Scientist: The target is a STAS domain-containing protein from Nisaea: MTGHMLNIEIVDGILRIEVAGSLDAETAFHLDQQINARYPDATEGIVLNLNHTEFMDSAGVGFVVRLRERAKRASNSFEIIRVGGQPRRLLEQIGGISILELKGNEGDIANA

The starting nanobody, numbered sequentially along its chain, is: EVQLVESGGGLVQAGGSLRLSCVASGITLDFGFMAWYRQPPGNERDWVATIYDDKTASADSVKGRFTVSRDNAKNTLYLQMNSLEPEDTATYYCWDVVHYIWGQGTLVTVSS

Co-folded model of the target and the binder:
Amino acid sequence: MTGHMLNIEIVDGILRIEVAGSLDAETAFHLDQQINARYPDATEGIVLNLNHTEFMDSAGVGFVVRLRERAKRASNSFEIIRVGGQPRRLLEQIGGISILELKGNEGDIANA
Amino acid sequence: EVQLVESGGGLVQAGGSLRLSCVASGITLDFGFMAWYRQPPGNERDWVATIYDDKTASADSVKGRFTVSRDNAKNTLYLQMNSLEPEDTATYYCWDVVHYIWGQGTLVTVSS
Repeated sequence: MTGHMLNIEIVDGILRIEVAGSLDAETAFHLDQQINARYPDATEGIVLNLNHTEFMDSAGVGFVVRLRERAKRASNSFEIIRVGGQPRRLLEQIGGISILELKGNEGDIANA
Repeated sequence: EVQLVESGGGLVQAGGSLRLSCVASGITLDFGFMAWYRQPPGNERDWVATIYDDKTASADSVKGRFTVSRDNAKNTLYLQMNSLEPEDTATYYCWDVVHYIWGQGTLVTVSS
């Protein structure tokens, strides 16, 4: 079947998530399951790395929003890094880059 | 049960105004990522405007003419449409990104 990679780890209380391939309904479902199992250990914040994410749809946007709201409710940090390609274009098309006010997105997106 | 119900569509002359409403039940809209989309006859759905928390964004084609807003007391999302043009003719949908819920749509027809 289509290959994708989901990496989740905790480093210094930061939940680090990487999605290679597609961030869609299927991958979001699996990520939600894995995050729920690991989230109690995420005491400082969340970093979502989209460096190798080649595709994102509206279900993927929903996942990003849910993850940000989860961090906000816990008073944890939230950051998306390395967003480019189709996922960046989708977020731009729906006004998501500025409206989400994600740390590092506006200032750091051009550095990749 | 969670529902979004659009209303306020109709026939209007070019240059006119309409206000669309989207009433939510089964969820609250206080901080949700909500959007308006439109589907012109025979075409795909196009993004119109988005509201998240207290920030908004609009597509270039409607910027300055359409305003999205939310009334938390009424659990209602609005789209104020001014200076309507025939190319604004479409079925307008509200969309809850987080819960992946679409309304049934309300038809707007703008005549020359």

Colleague: All structures and changes in binding here are predictions, not measurements.

Scientist: The first design combines p.Phe33Met in the binder's CDR1, p.Tyr52Leu in CDR2 and p.Tyr100Asn in CDR3. How does it fare?

Colleague: It is a better predicted binder and becomes the incumbent, the design to build on and beat. The starting nanobody has no reliable pose. Now Met33 rests against target Val65 and Ile94, Leu52 meets target Arg68 and Ile99, and Asn100 grazes target Ser58. Slimmer side chains may fit this largely hydrophobic surface better, but no single mutation can take the credit.

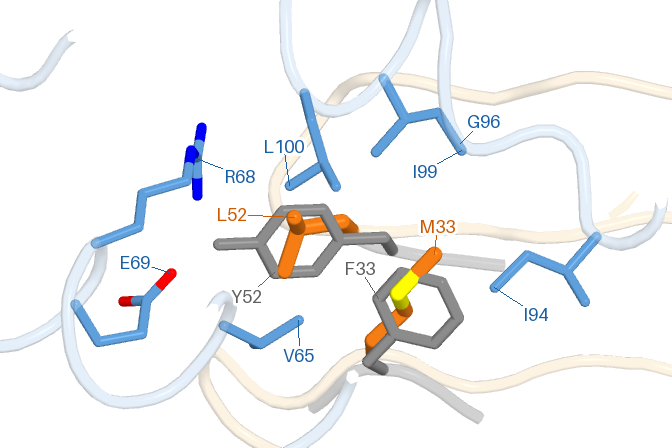
Binder mutations p.Phe33Met and p.Tyr52Leu, with old side chains gray and new ones orange, near target Val65, Arg68, Ile94 and Ile99 in blue. Throughout, dashed lines are the polar contacts of just the one model drawn; the text goes by what most predictions agree on, which may be fewer bonds.

Scientist: What about p.Asn100Arg?

Colleague: It is predicted to be neutral, so Asn100 stays. Arginine lies against target Ser58 and Ala59, where asparagine only brushes Ser58, but the added reach brings no evident advantage.

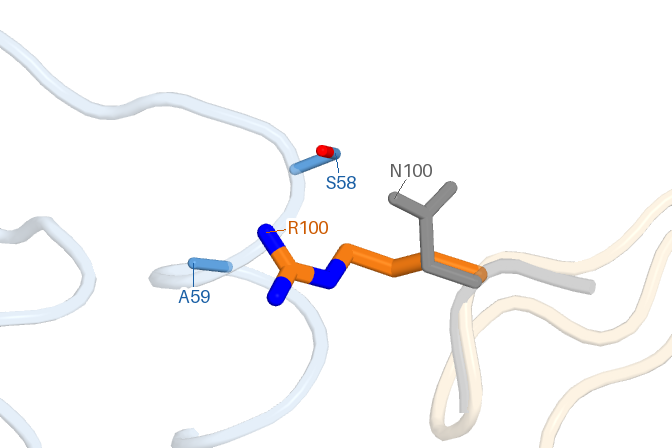
Mutation p.Asn100Arg beside target Ser58 and Ala59.

Scientist: And p.Val98Gly, also in CDR3?

Colleague: The calculation favors it, and it joins the incumbent. Valine's contact with target Val65 gives way to a hydrogen bond from the glycine backbone to target Arg66. Removing a branched side chain probably lets the loop approach that helix.

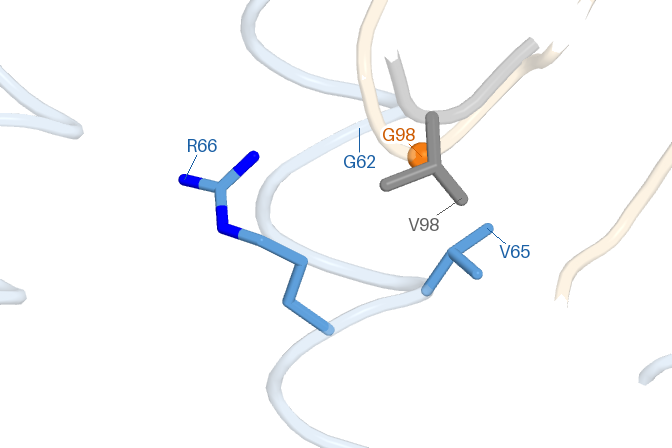
Mutation p.Val98Gly with target Gly62, Val65 and Arg66.

Scientist: What does p.Phe31Asp do in CDR1?

Colleague: Predicted binding is about the same, and Phe31 remains. The ring only skims target Glu69 and Lys72, while aspartate makes no lasting contact, so there seems little to lose.

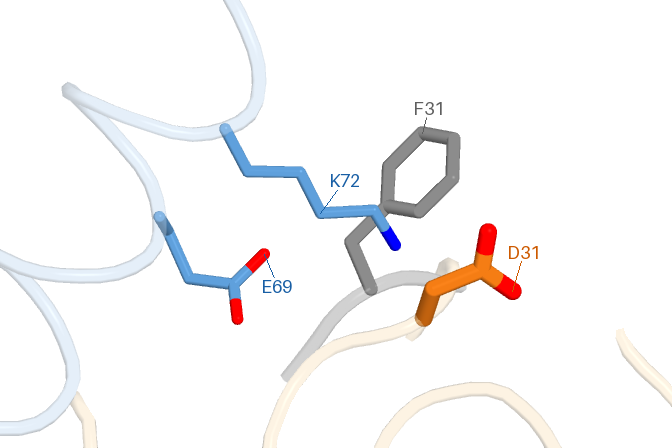
Mutation p.Phe31Asp near target Glu69 and Lys72.

Scientist: How about p.Thr50Asp in CDR2?

Colleague: It is strongly disfavored by the calculation and is dropped. Thr50 hydrogen-bonds to the backbone of target Ile94 and sits against target Ile99. With aspartate, the binder has no dependable pose, perhaps because burying a charge beside those hydrophobic residues is costly.

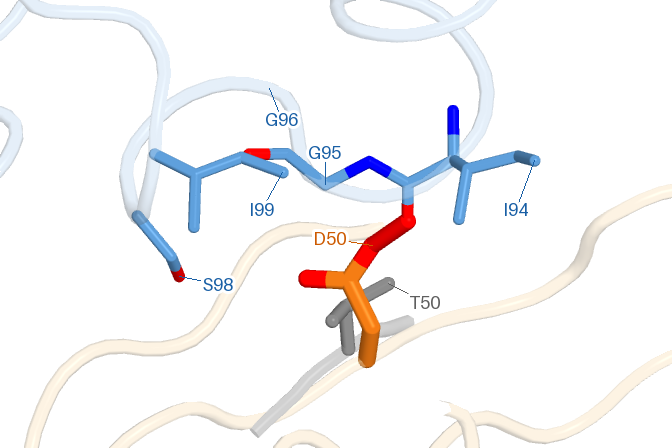
Mutation p.Thr50Asp beside target Ile94, Gly95 and Ile99.

Scientist: What happens with p.Ala57Leu, further along CDR2?

Colleague: That makes a poorer predicted binder, so Ala57 is kept. Alanine contacts target Ile99, and leucine reaches target Gly95 as well. The extra bulk may crowd the target loop there, though the contacts alone don't explain the loss.

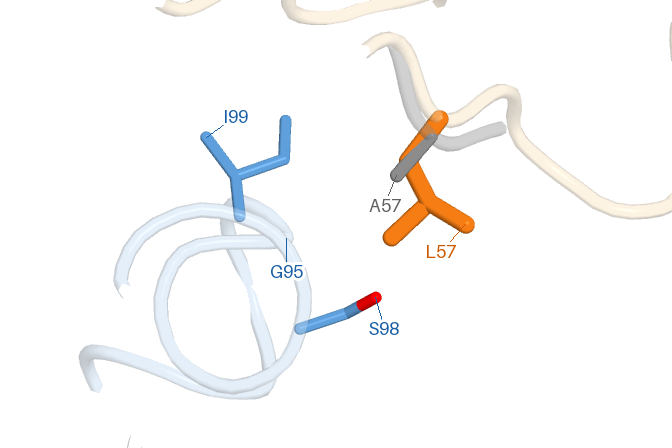
Mutation p.Ala57Leu with target Gly95, Ser98 and Ile99.

Scientist: And p.Thr50Leu?

Colleague: It is predicted to be highly deleterious, and threonine stays. No credible pose replaces the one in which Thr50 engages target Ile94 and Ile99. Leucine is uncharged, so charge cannot be the whole problem here; threonine's small size and hydroxyl may both matter.

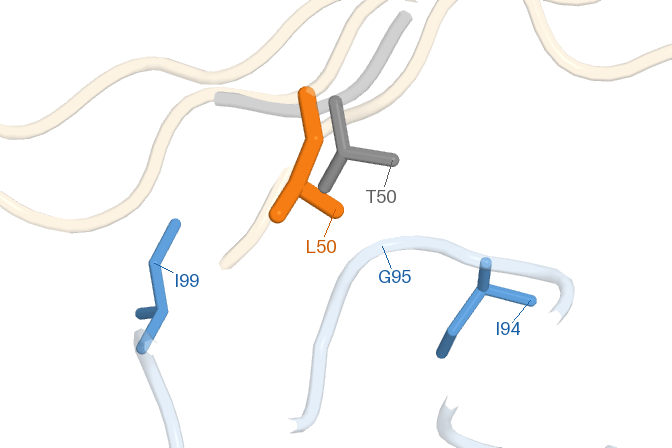
Mutation p.Thr50Leu near target Ile94, Gly95 and Ile99.

Scientist: Suppose p.Phe31Leu comes with p.Asp53Pro and p.Thr56Ile in CDR2?

Colleague: Together they are predicted to be neutral, and none is kept. Leu31 loses phenylalanine's faint contacts, while Ile56 grazes target Ile99 as threonine does. Asp53 forms a salt bridge with target Arg68 but lies near the like-charged target Glu69; Pro53 simply rests on Glu69. Binder Asp54 takes over both the bridge and the repulsion, which may cushion the change. Binder Leu52 also gains contact with target Val65, while Gly98 loses its bond to target Arg66.

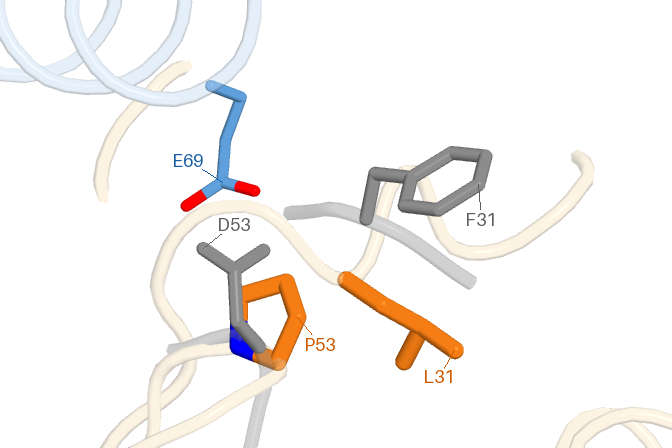
Mutations p.Phe31Leu and p.Asp53Pro near target Glu69, with the old binder laid onto the new pose.

Scientist: What about p.Asp53Asn alone?

Colleague: The calculation disfavors it, so Asp53 stays. Asparagine replaces the repulsion from target Glu69 with a hydrogen bond but gives up the salt bridge to target Arg68. No neighbor takes over this time, suggesting that pairing with Arg68 matters more than relieving the repulsion.

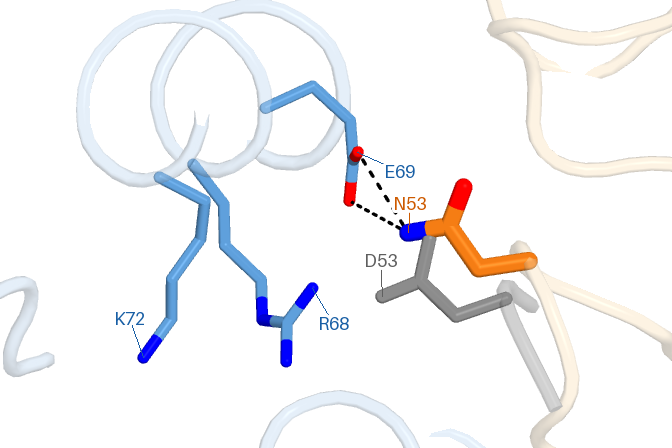
Mutation p.Asp53Asn with target Arg68, Glu69 and Lys72.

Scientist: And p.Thr56Ile by itself?

Colleague: It is neither favored nor disfavored by the calculation, and the incumbent stands. Either side chain only brushes target Ile99. Binder Lys55 comes near the similarly positive target Arg68, without an evident net cost.

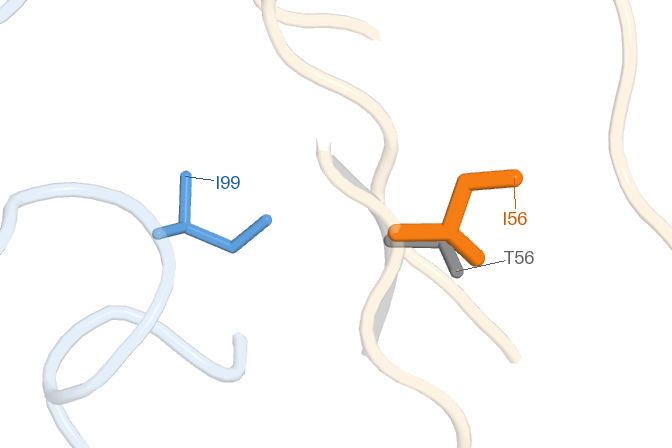
Mutation p.Thr56Ile beside target Ile99.

Scientist: Back in CDR3, how does p.Gly98Ala do?

Colleague: It is an equally good predicted binder, so glycine remains. Alanine preserves the backbone bond to target Arg66 and touches target Val65, while binder Asp53 gains contact with target Lys72. There appears to be room for a methyl group, if less for valine.

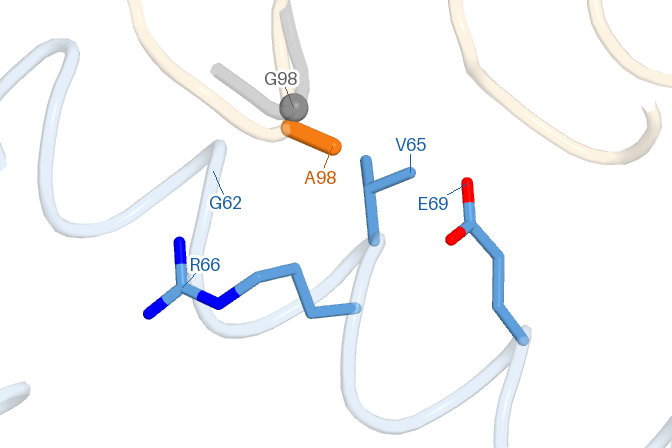
Mutation p.Gly98Ala near target Val65 and Arg66.

Scientist: What comes of p.Ala57Ser?

Colleague: The prediction is neutral, and alanine is retained. Serine trades firm contact with target Ile99 for light touches on Gly95, Ser98 and Ile99. Binder Trp47 gains a hydrogen bond to the target's Ile94 backbone, while binder Asp30 approaches the like charge of target Glu69. These shifts may cancel.

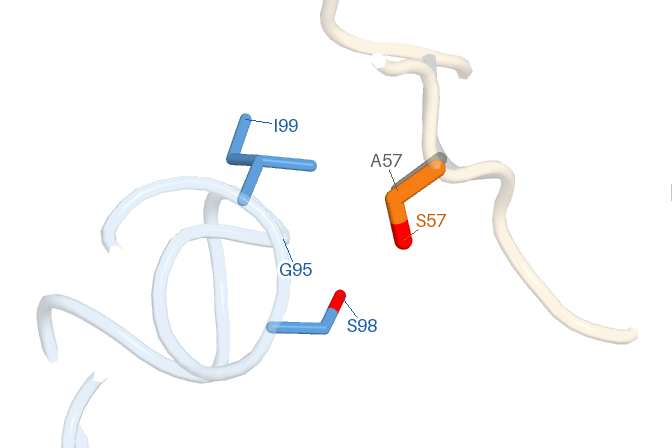
Mutation p.Ala57Ser with target Gly95, Ser98 and Ile99.

Scientist: How about p.Thr50Gln?

Colleague: This design is a far poorer predicted binder and is set aside. Threonine's hold on target Ile94 and Ile99 gives way to an uncertain pose. Glutamine can hydrogen-bond but is longer, so all three replacements point to a need for threonine's particular geometry.

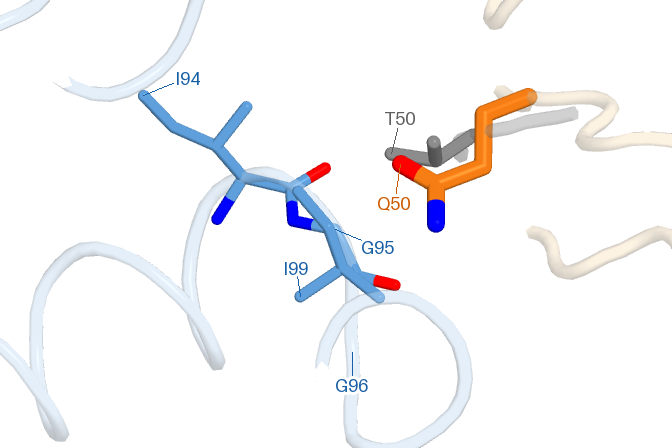
Mutation p.Thr50Gln beside target Ile94, Gly95 and Ile99.

Scientist: And p.Val97Gln in CDR3?

Colleague: It is predicted to be deleterious, leaving Val97 in place. Glutamine keeps valine's contact with target Val61 and adds a hydrogen bond to the target's Ser58 backbone, but binder Gly98 loses its bond to target Arg66. That may contribute, although the neutral design containing Pro53 loses it too.

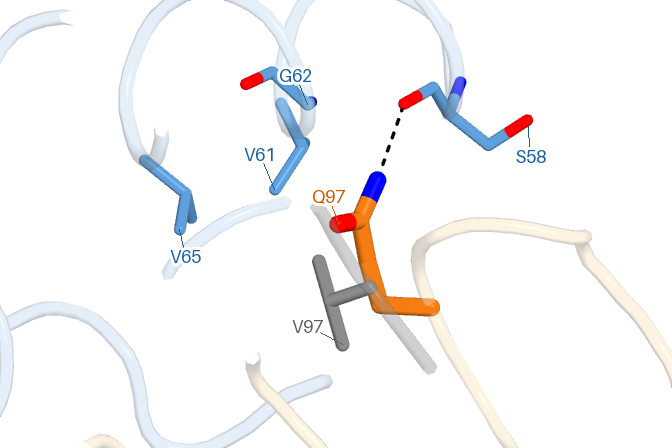
Mutation p.Val97Gln near target Ser58 and Val61.

Scientist: What if p.Leu29Val in CDR1 is combined with p.Leu52Tyr and p.Gly98Ala?

Colleague: Predicted binding hardly moves, and the incumbent holds. Neither residue at binder position 29 makes steady contact. Tyr52 keeps leucine's contacts with target Arg68 and Ile99, adds Leu100, and touches and hydrogen-bonds to Glu69. Ala98 again meets target Val65 and bonds to Arg66. The original tyrosine thus seems acceptable in this company.

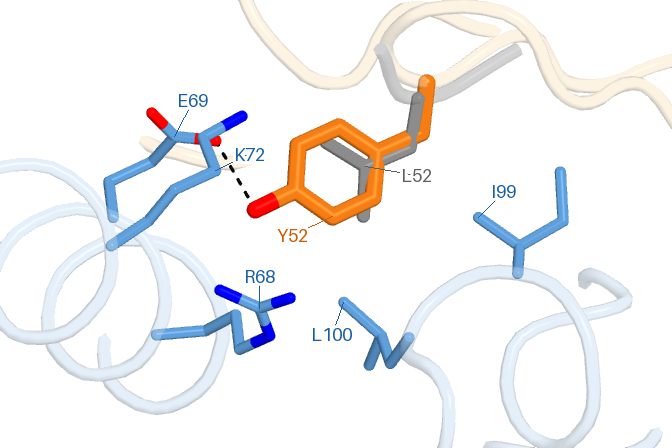
Mutation p.Leu52Tyr with target Arg68, Glu69, Ile99 and Leu100.

Scientist: How does p.Phe31Tyr fare?

Colleague: It is predicted to be neutral and is not adopted. Tyrosine lies against target Lys72 and Arg73, where phenylalanine skims Glu69 and Lys72. Neither adding nor removing contact here seems to matter much.

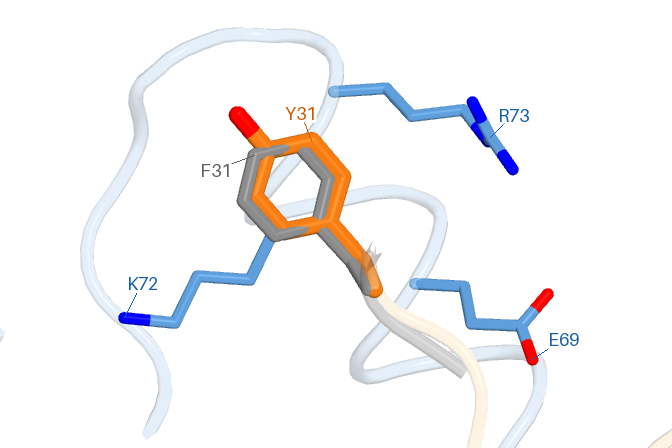
Mutation p.Phe31Tyr near target Glu69, Lys72 and Arg73, with the old binder laid onto the new pose.

Scientist: And its neighbor, p.Gly32Ala?

Colleague: The calculation strongly favors it, making this the new incumbent. Like glycine, alanine only grazes target Glu69, so its own contacts don't explain the gain. Elsewhere, binder Thr28 gains a hydrogen bond to target Arg73, and binder His99 settles against target Arg66. Alanine restricts backbone freedom and may steady CDR1 in a shape that seats both loops better.

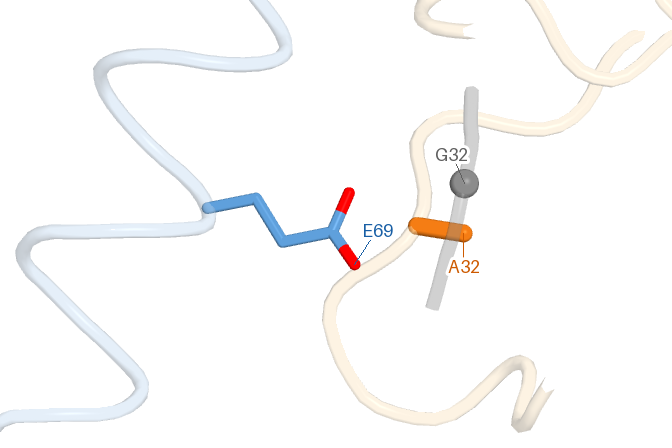
Mutation p.Gly32Ala beside target Glu69.

Scientist: What about p.Thr56Glu and p.Ala57Leu with p.His99Arg in CDR3?

Colleague: The combination is a poorer predicted binder and is not kept. Glu56 loses the light touch on target Ile99, and Leu57 contacts target Gly95 and Ile99, as alanine now does. Arg99 exchanges histidine's contact with target Arg66 for a salt bridge to Glu69, close to the target's positive Arg73. Leu57 is suspect given its earlier result alone, but the effects cannot be separated here.

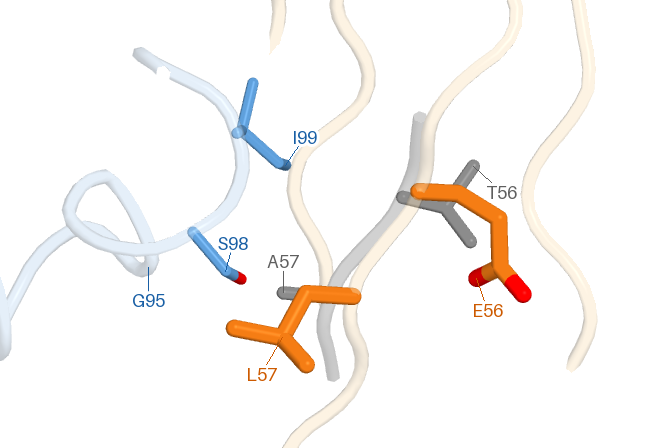
Mutations p.Ala57Leu and p.Thr56Glu near target Gly95, Ser98 and Ile99.

Scientist: Which design comes out best overall?

Colleague: The one carrying p.Gly32Ala, p.Phe33Met, p.Tyr52Leu, p.Val98Gly and p.Tyr100Asn. It is a far better predicted binder than the start, with a confidently modelled interface. Its sequence is: EVQLVESGGGLVQAGGSLRLSCVASGITLDFAMMAWYRQPPGNERDWVATILDDKTASADSVKGRFTVSRDNAKNTLYLQMNSLEPEDTATYYCWDVGHNIWGQGTLVTVSS

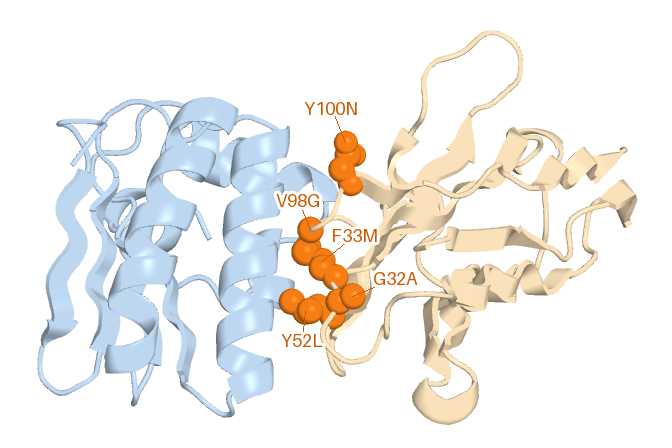
The whole final complex, with the target pale blue, the binder pale orange and side chains that differ from the start as orange spheres.

Scientist: So what does this target want from a binder?

Colleague: The predictions favor hydrophobic cover for target Val65, Ile94, Ile99 and Leu100, supplied by binder Met33, Leu52, Ala57 and framework Trp47. Within that patch they strongly favor Thr50, bonded to the target's Ile94 backbone. Around it, binder Asp53 pairs with target Arg68. Binder Thr28 and Asp30 engage target Arg73, and Lys55 pairs with target Glu101, though no mutation tests those three.

In the binder's loops, the predictions favor alanine over glycine at 32, and glycine or alanine at 98, whose backbone bonds to target Arg66 beside binder His99. Positions 31, 56 and 100 appear tolerant. The calculation argues against replacing Thr50, putting a bulky leucine at 57 or a polar glutamine at 97, and leaving target Arg68 without an acidic partner.